Substitutions in a nanobody modelled against a GFA family protein

The target, a GFA family protein from Alphaproteobacteria: MTSEITGGCLCGGVRYRASGTPLNSRICHCRQCQKAVGAAFNARILFPADQVHLEGRHKTRHSSSDLLRGFCPDCGTSVFTHRLSSDWISVTAGSLDRP

The starting binder, a nanobody of 123 residues: QVKLEESGGGSVQAGGSLRLSCAASGHISDIYIMGWFRQVPGKEREGVARIVSTDGVAWYADSVRDRFTISQDNAKNTVYLQMNSLKLEDTAIYYCTLLNLYITSPGEPPRVWGQGTQVTVSS

The predicted pose of the binder on its target:
Amino acid sequence: MTSEITGGCLCGGVRYRASGTPLNSRICHCRQCQKAVGAAFNARILFPADQVHLEGRHKTRHSSSDLLRGFCPDCGTSVFTHRLSSDWISVTAGSLDRP
Amino acid sequence: QVKLEESGGGSVQAGGSLRLSCAASGHISDIYIMGWFRQVPGKEREGVARIVSTDGVAWYADSVRDRFTISQDNAKNTVYLQMNSLKLEDTAIYYCTLLNLYITSPGEPPRVWGQGTQVTVSS
Repeated sequence: MTSEITGGCLCGGVRYRASGTPLNSRICHCRQCQKAVGAAFNARILFPADQVHLEGRHKTRHSSSDLLRGFCPDCGTSVFTHRLSSDWISVTAGSLDRP
Repeated sequence: QVKLEESGGGSVQAGGSLRLSCAASGHISDIYIMGWFRQVPGKEREGVARIVSTDGVAWYADSVRDRFTISQDNAKNTVYLQMNSLKLEDTAIYYCTLLNLYITSPGEPPRVWGQGTQVTVSS
């Protein structure tokens, strides 16, 4: 049985679908994550990068040489992070359609 | 659909150099990551080097750092892997890959693989 996890930004301009079973779910309290999402922690769900289908116009910004963060430029929602070394994409739990 | 055309590769003695090329064509988004994975038969693919299209920031596996350099020519949607000081353990099939971080056509996979290019390093 294949599950599909969906989500997106506040305004709907950026959407995603992730297939298969997530690798992991994590809560990160590091200062970069706190500042990136504007909260006390960043809850996120990790997938292999090739299982995540991203749609819509998003912008990206490196928060380190290994981390690329994606967000909606229209509403500001932090949507995903890509880690180059591990080839993963994580989505923010707050952007899930069904937490 | 995105297609990847690989070139370069071949056989070289240890200590030598090779340069791989990978040209992307088709419906390519603004934000993508190109690079190479490699595979020794019987083992899992491992990442070698990747470069972010928008700013040219690159990542390298520890085993190739300081010997390999990835670069891009965005006018041609092409990336290059310069492999210097090659070692026997660099022998593998090298697969170009593109990870599309902005998909405009439903049903397209987020990642595309090339056909693979053999690199053989001999003593």

The site spanned several strands and loops of the target and a helical patch at Ala49 and Asp50. The binder's CDR1 lay against target His82 and Leu84, while CDR2 reached target His62, Ser65, Leu84, Ser85 and Asp87. CDR3 ran along target residues 53 to 58 and also met Ala49, Asp50 and Asp87.

All structures and binding outcomes described here were computed, not measured. Residues are numbered sequentially along each chain, without an antibody numbering scheme. Every substitution was in the binder, and each mutant was compared with its parent, the best design up to that point.

1. L99F+S105Y+P110D left the nanobody a weaker predicted binder. In the parent, Leu99 had rested against target Ala49 and Pro110 against target Asp50, while Ser105 had no lasting contact. The mutant could not be placed reliably. A bulky ring beside Ala49 or a like charge beside Asp50 may have been responsible.

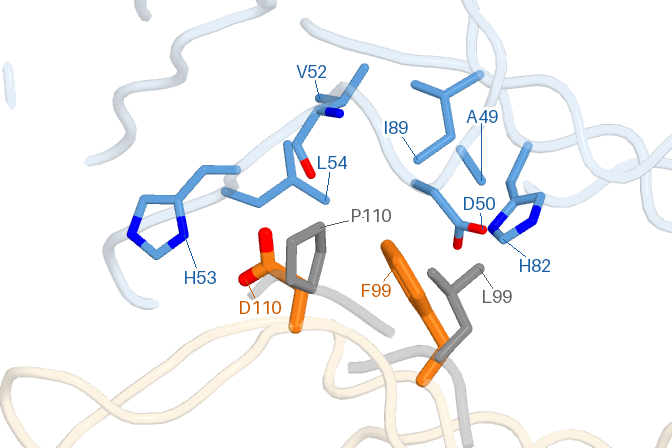
L99F and P110D near target Ala49, Asp50 and His53, with old side chains gray, new ones orange and target residues blue. Dashes in these pictures mark polar contacts in a single prediction; only those that persist from model to model count as bonds in the text.

2. The I33Y+R50N+Y102T change hurt predicted binding. Binder Ile33 had touched target His82 and Leu84, Arg50 had hydrogen-bonded to the target's Leu84 backbone, and Tyr102 had covered target Gly56 to His58. With all three loops altered and no dependable binding geometry, the cause could not be assigned. The parent stayed.

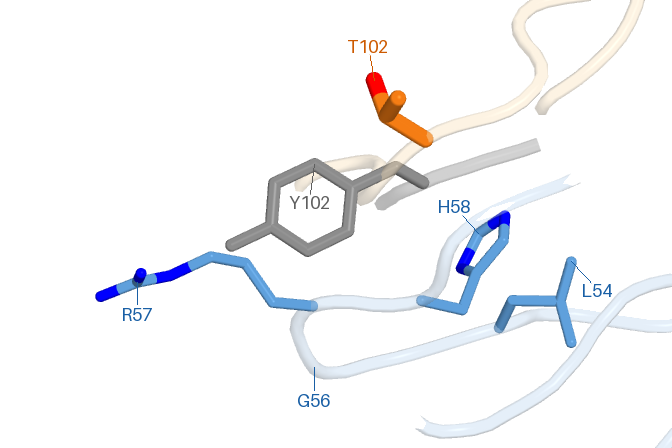
Y102T beside target Gly56, Arg57 and His58.

3. If L99V were made, binding would probably be compromised, according to the model, which found no trustworthy placement. Valine is hydrophobic like leucine but shorter and branched nearer the backbone. This lone substitution suggested that the contact with target Ala49 depended on leucine's reach or shape.

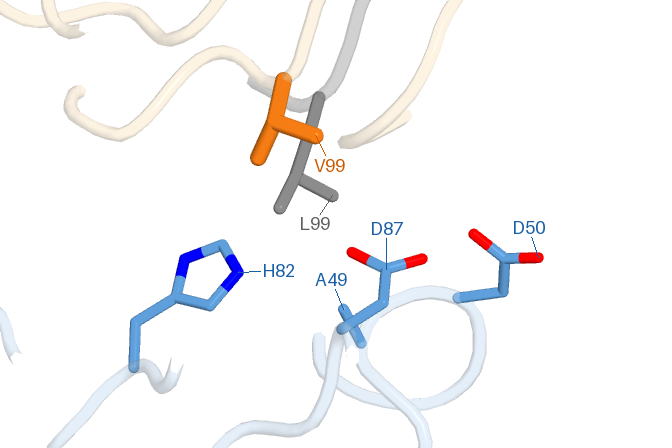
L99V near target Ala49, Asp50 and His82.

4. For the R50P+V57A+L101I mutant, the predicted strength of binding shrank, and its position on the target was uncertain. Proline could not supply the side-chain hydrogen bond of binder Arg50, and alanine offered less surface than Val57 to target His62 and Ser65. Isoleucine might also have disturbed the backbone hydrogen bond from binder residue 101 to target His58.

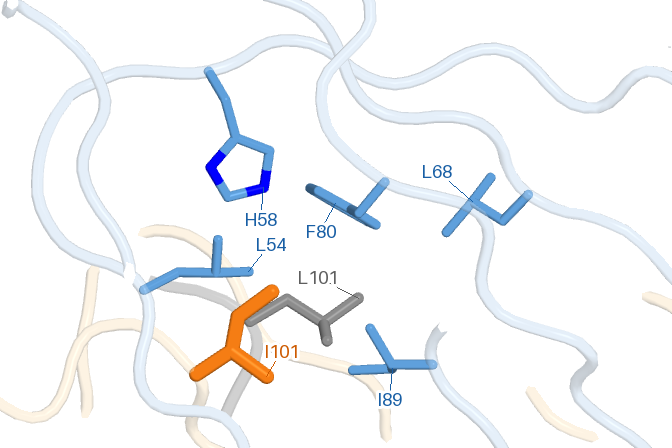
L101I among target Leu54, His58, Leu68 and Phe80.

5. Y102Q+G107D+R111A gave a weaker predicted binder, with no well-defined complex. It removed the ring that had lain over target Gly56 to His58, along with the salt bridge from binder Arg111 to target Asp87. Binder Gly107 had made no steady contact, but an aspartate there may have restricted the loop or added unwelcome charge.

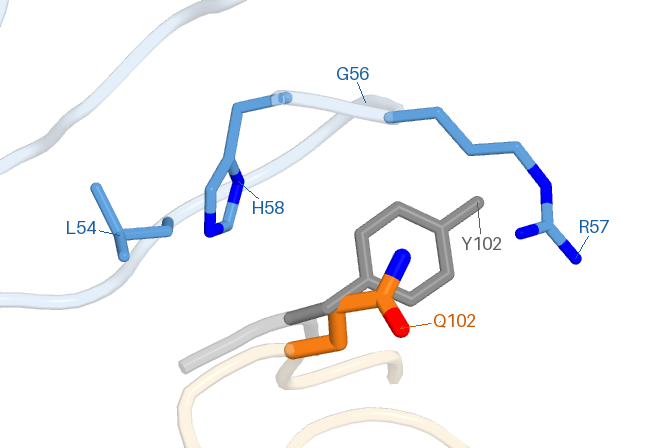
Y102Q beside target Gly56, Arg57 and His58.

6. The I33M change was detrimental to predicted binding. Binder Ile33 had sat against target His82 and Leu84, and the methionine mutant found no reliable seat. A longer, more flexible hydrophobic chain apparently fitted this spot less well, so the starting design remained the parent.

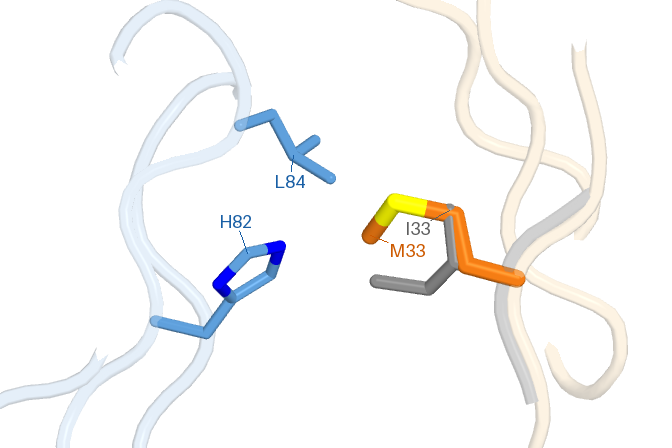
I33M near target His82 and Leu84, with the mutant laid onto the parent's pose.

7. With R50K+I103T+S105D, binding would probably be improved, the calculations indicated. Binder Lys50 kept the hydrogen bond to the target's Leu84 backbone, added contact with that residue and formed a salt bridge with target Asp87, which arginine had only touched. Thr103 gave up isoleucine's contact with target His53 but preserved the backbone pairing with target Leu54. Asp105 made no steady contact. Elsewhere, binder Ile31 met target His58, Tyr102 shifted from there toward target Glu55, and binder Val52 drew away from target Leu84. The salt bridge was a plausible but unproven source of the gain. This mutant became the parent.

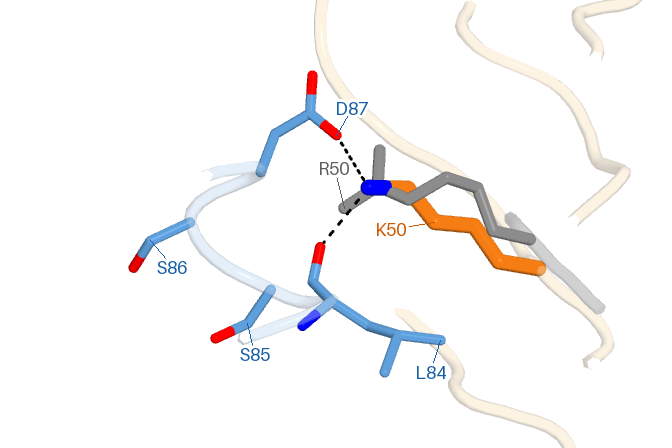
R50K beside target Leu84, Ser85 and Asp87.

8. For V52I+L101Y+P109G, predicted binding weakened. Binder Ile52 pressed against target His62 and Leu84, which valine had only grazed. Tyr101 kept leucine's contact with target Leu54, spread across His58, Leu68, Phe80 and His82, and hydrogen-bonded to His82. Gly109 remained marginal. However, the backbone hydrogen bond to target His58 disappeared, binder Ile33 lost target His82 and Leu84, and Val57 lost target Ser65. The larger side chains may have won their contacts by displacing their neighbours.

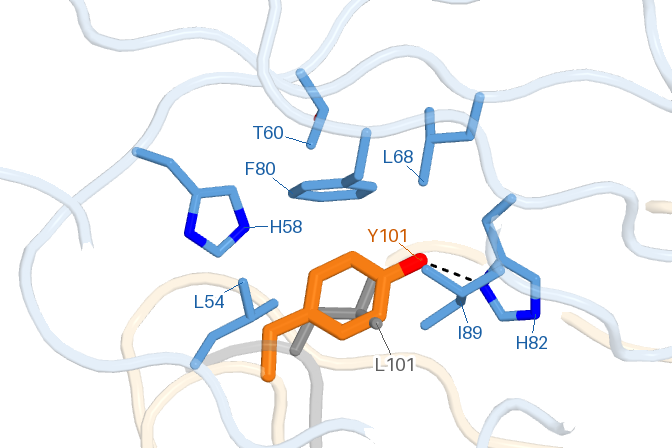
L101Y among target Leu54, His58, Leu68, Phe80 and His82.

9. K50I+Y102R+P109S made the nanobody a far stronger predicted binder. Where tyrosine had lain against target Glu55 and Gly56, Arg102 hydrogen-bonded to the target backbone at Gly56 and His58 and rested against His58. Its long chain and multiple donors suit exposed carbonyls, which may explain the gain. Binder Ile50 retained contact with target Leu84 but surrendered lysine's hydrogen bond and salt bridge, so neither was indispensable. Ser109, like proline, only brushed target His53. Binder Ile31 moved from target His58 to Thr60, and Ile33 loosened from target Leu84. All three substitutions were carried forward.

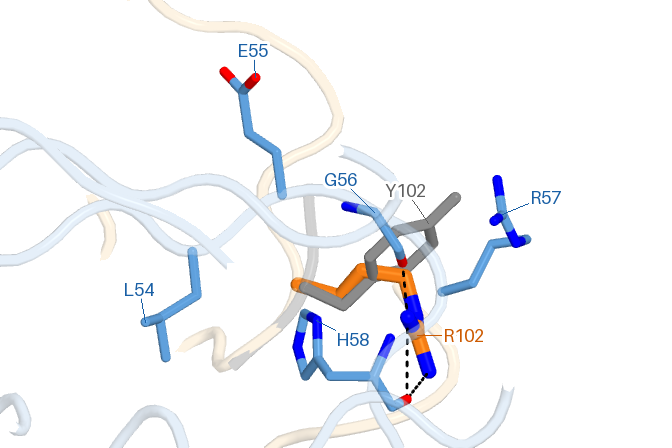
Y102R beside target Glu55, Gly56 and His58.

10. The I33V+S109R+P110R change hurt computed binding. Binder Val33 hardly reached target His82 and Leu84, much like isoleucine in this parent, and Arg109 had no lasting partner. Arg110 exchanged proline's close fit against target Asp50 and His53 for hydrogen bonds to the target backbone at Asp50 and Val52, plus contact with Val52 and His53. The contacts did not explain the decline, although losing proline's rigidity might have contributed.

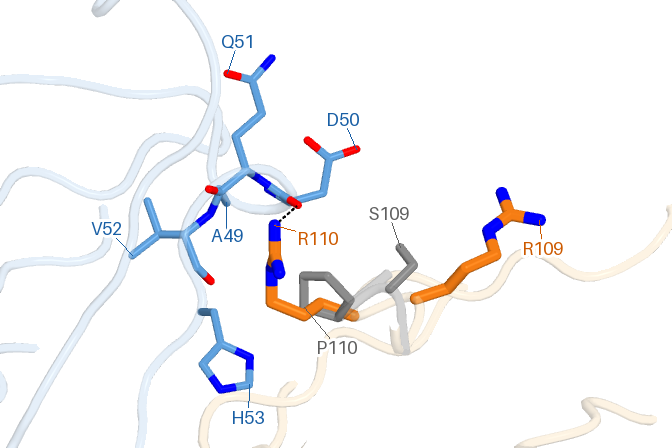
P110R and S109R near target Asp50, Val52 and His53.

11. If A58L were made, binding would be expected to suffer. Alanine and leucine at binder position 58 both merely skimmed target Ser65. The larger side chain gained nothing at the interface, and the contacts gave no reason for the loss.

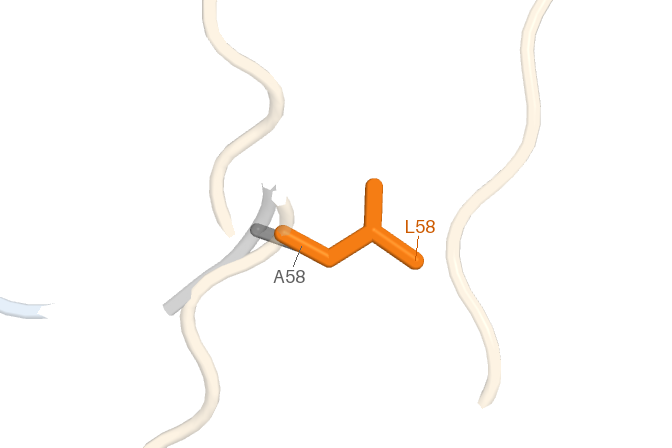
A58L, with no target residue close enough to be drawn.

12. For the L99F+S109R+R111F mutant, predicted binding strength fell sharply, and no credible complex emerged. Phenylalanine at binder position 111 could not reproduce arginine's salt bridge to target Asp87, and a second ring replaced Leu99 beside target Ala49. Ser109 had contributed little direct contact, making the aromatic substitutions the likelier causes.

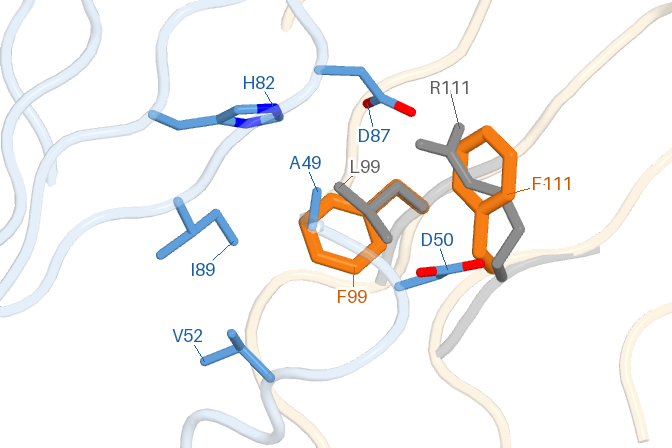
R111F and L99F near target Ala49, Asp50 and Asp87, with the mutant laid onto the parent's pose.

13. L101Q+P110G+R111N left a much weaker predicted binder, which the model could not position with confidence. Binder Leu101 had made a hydrophobic contact with target Leu54, Pro110 had fitted against target Asp50 and His53, and Arg111 had paired with target Asp87. The mutant gave up a nonpolar side chain, loop rigidity and positive charge together, and any of these could have mattered.

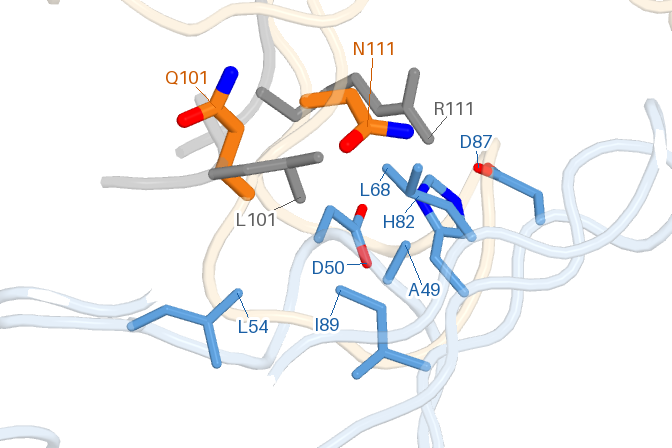
L101Q and R111N near target Asp50, Leu54 and Asp87, with the mutant laid onto the parent's pose.

14. The D55L+P106S+P110Q change badly hurt predicted binding and left the docking uncertain. Leucine could not replace the hydrogen bond from binder Asp55 to target His62. Both prolines had also engaged the target, Pro106 through a backbone hydrogen bond to Arg17 and Pro110 against Asp50 and His53. Removing them may have loosened CDR3.

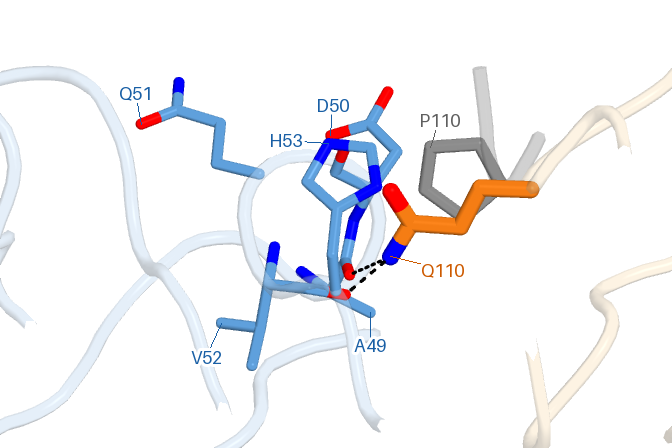
P110Q near target Asp50, Val52 and His53.

15. With T54I+L99R+R102A, binding would probably be severely compromised, by the model's estimate. No dependable arrangement was found. Alanine removed the side chain with which binder Arg102 had gripped the target backbone at Gly56 and His58, and Arg99 brought a charge to the nonpolar contact with target Ala49. Binder Thr54, only lightly in touch with target Thr60, seemed less likely to matter.

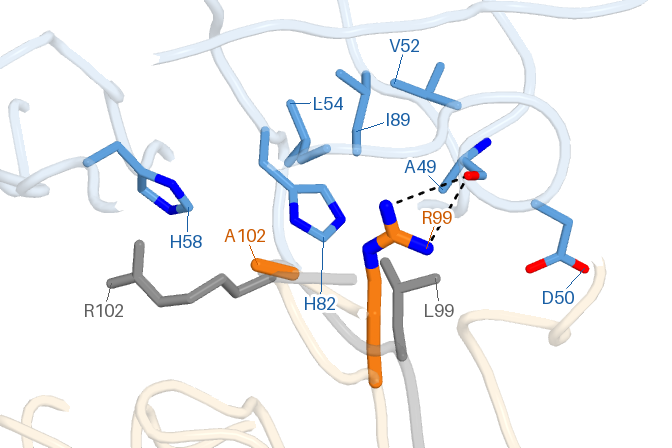
L99R and R102A near target Ala49, Leu54 and His58.

16. For I31E+D55Y+V57T, the computed strength of binding dropped steeply. Binder Glu31 kept little of isoleucine's contact with target Thr60. Tyr55 leaned on target His62 and hydrogen-bonded to the Thr60 backbone, while Thr57 took over aspartate's hydrogen bond to His62 but lost valine's snug contact with His62 and Ser65. Binder Ile50 also parted from target Leu84, and Trp59 from target Asp66. The rearranged hydrogen bonds apparently did not repay the lost packing.

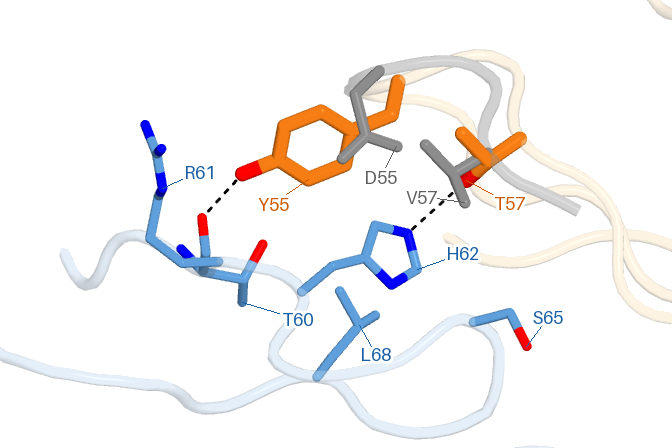
D55Y and V57T near target Thr60, His62 and Ser65.

17. R111Y left the nanobody a far weaker predicted binder, without a reliable placement. Binder Arg111 had lain against target Asp50 and formed a salt bridge with target Asp87. Tyrosine offered bulk and a hydroxyl but no charge. Together with the earlier alanine, phenylalanine and asparagine mutants, this single substitution suggested that the acidic patch needed a positive partner.

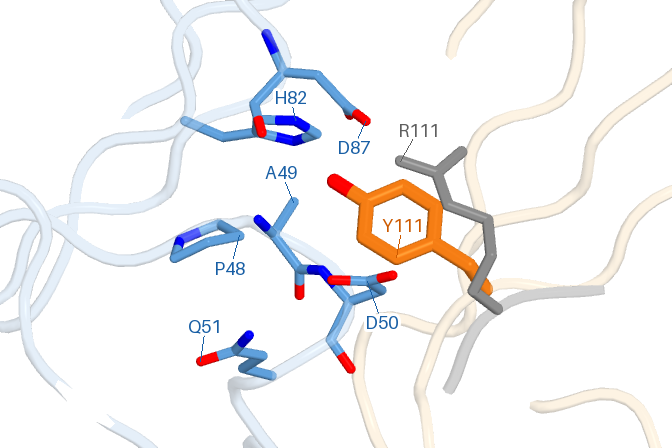
R111Y near target Asp50 and Asp87, with the mutant laid onto the parent's pose.

18. The I33N change helped predicted binding. Isoleucine had by now only a faint contact with target His82 and Leu84, whereas asparagine hydrogen-bonded to His82. Binder Leu101 also closed on that histidine, though Thr103 lost a contact with target His53. A compact amide seemed to suit the imidazole better than a loosely fitting hydrophobic group. This mutant became the parent.

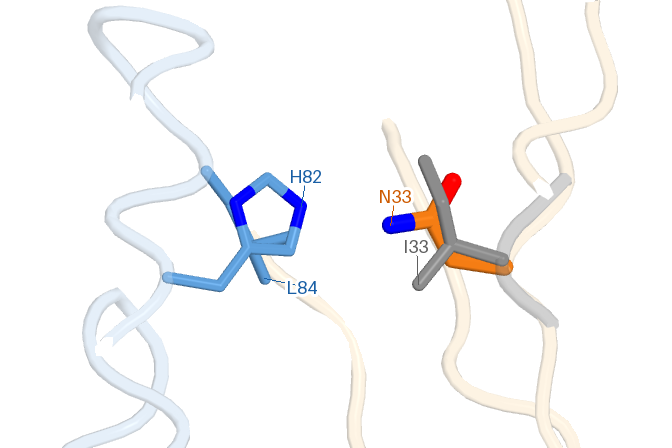
I33N beside target His82 and Leu84.

19. If A58N+E108Q+P110S were made, binding would probably be greatly reduced, the model indicated. Binder Asn58 stayed at the fringe of target Ser65, and Gln108 kept glutamate's backbone hydrogen bond to target His53. Ser110 hydrogen-bonded to the target's Asp50 backbone but lost proline's fit against Asp50 and His53. That loss was the most visible difference, although the other substitutions could have contributed.

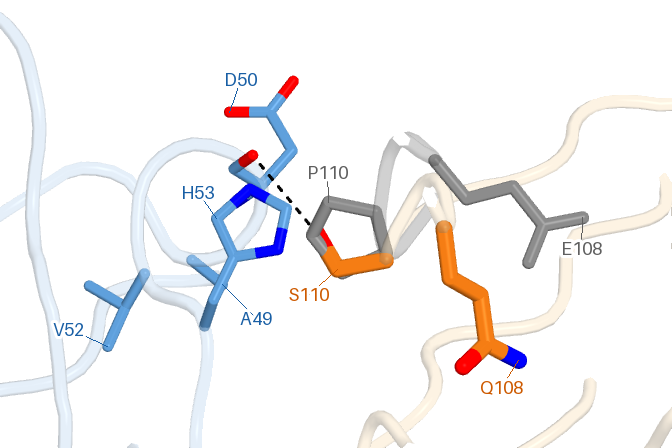
P110S and E108Q near target Asp50, Val52 and His53.

The best design was mutant 18, which carried I33N+R50I+Y102R+I103T+S105D+P109S. It had a confidently modelled interface and was predicted to bind far better than the starting nanobody.

Its sequence: QVKLEESGGGSVQAGGSLRLSCAASGHISDIYNMGWFRQVPGKEREGVAIIVSTDGVAWYADSVRDRFTISQDNAKNTVYLQMNSLKLEDTAIYYCTLLNLRTTDPGESPRVWGQGTQVTVSS

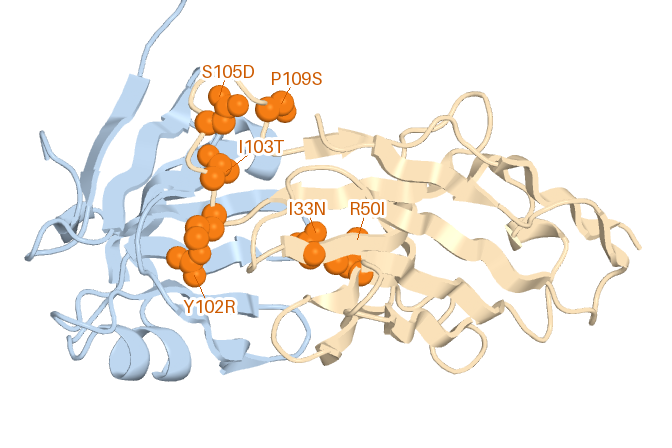
The whole final complex, with the target pale blue, the binder pale orange and side chains that differ from the start shown as orange spheres.

The predictions favored a binder whose CDR3 followed the target closely. Backbone hydrogen bonds joined binder residues 101, 103, 106 and 108 to target His58, Leu54, Arg17 and His53, respectively. Single substitutions most directly supported arginine at binder position 111 for target Asp87 and Asp50, leucine at 99 for target Ala49, and a small hydrogen-bonding amide at 33 for target His82.

Evidence from combined substitutions favored arginine at binder position 102 for the target's Gly56 and His58 backbone, leucine at 101 against target Leu54, and proline at 110 against target Asp50 and His53. It also favored Asp55 and Val57 of the binder around target His62, with isoleucines at 31 and 50 against target Thr60 and Leu84. Binder Trp59, never varied, covered target Asp66, Leu84 and Ser85.

The predictions argued against removing the charge at binder position 111, replacing Leu99 or Pro110, and enlarging Ala58. They also disfavored added bulk or new hydrogen bonds that came at the expense of existing close contacts.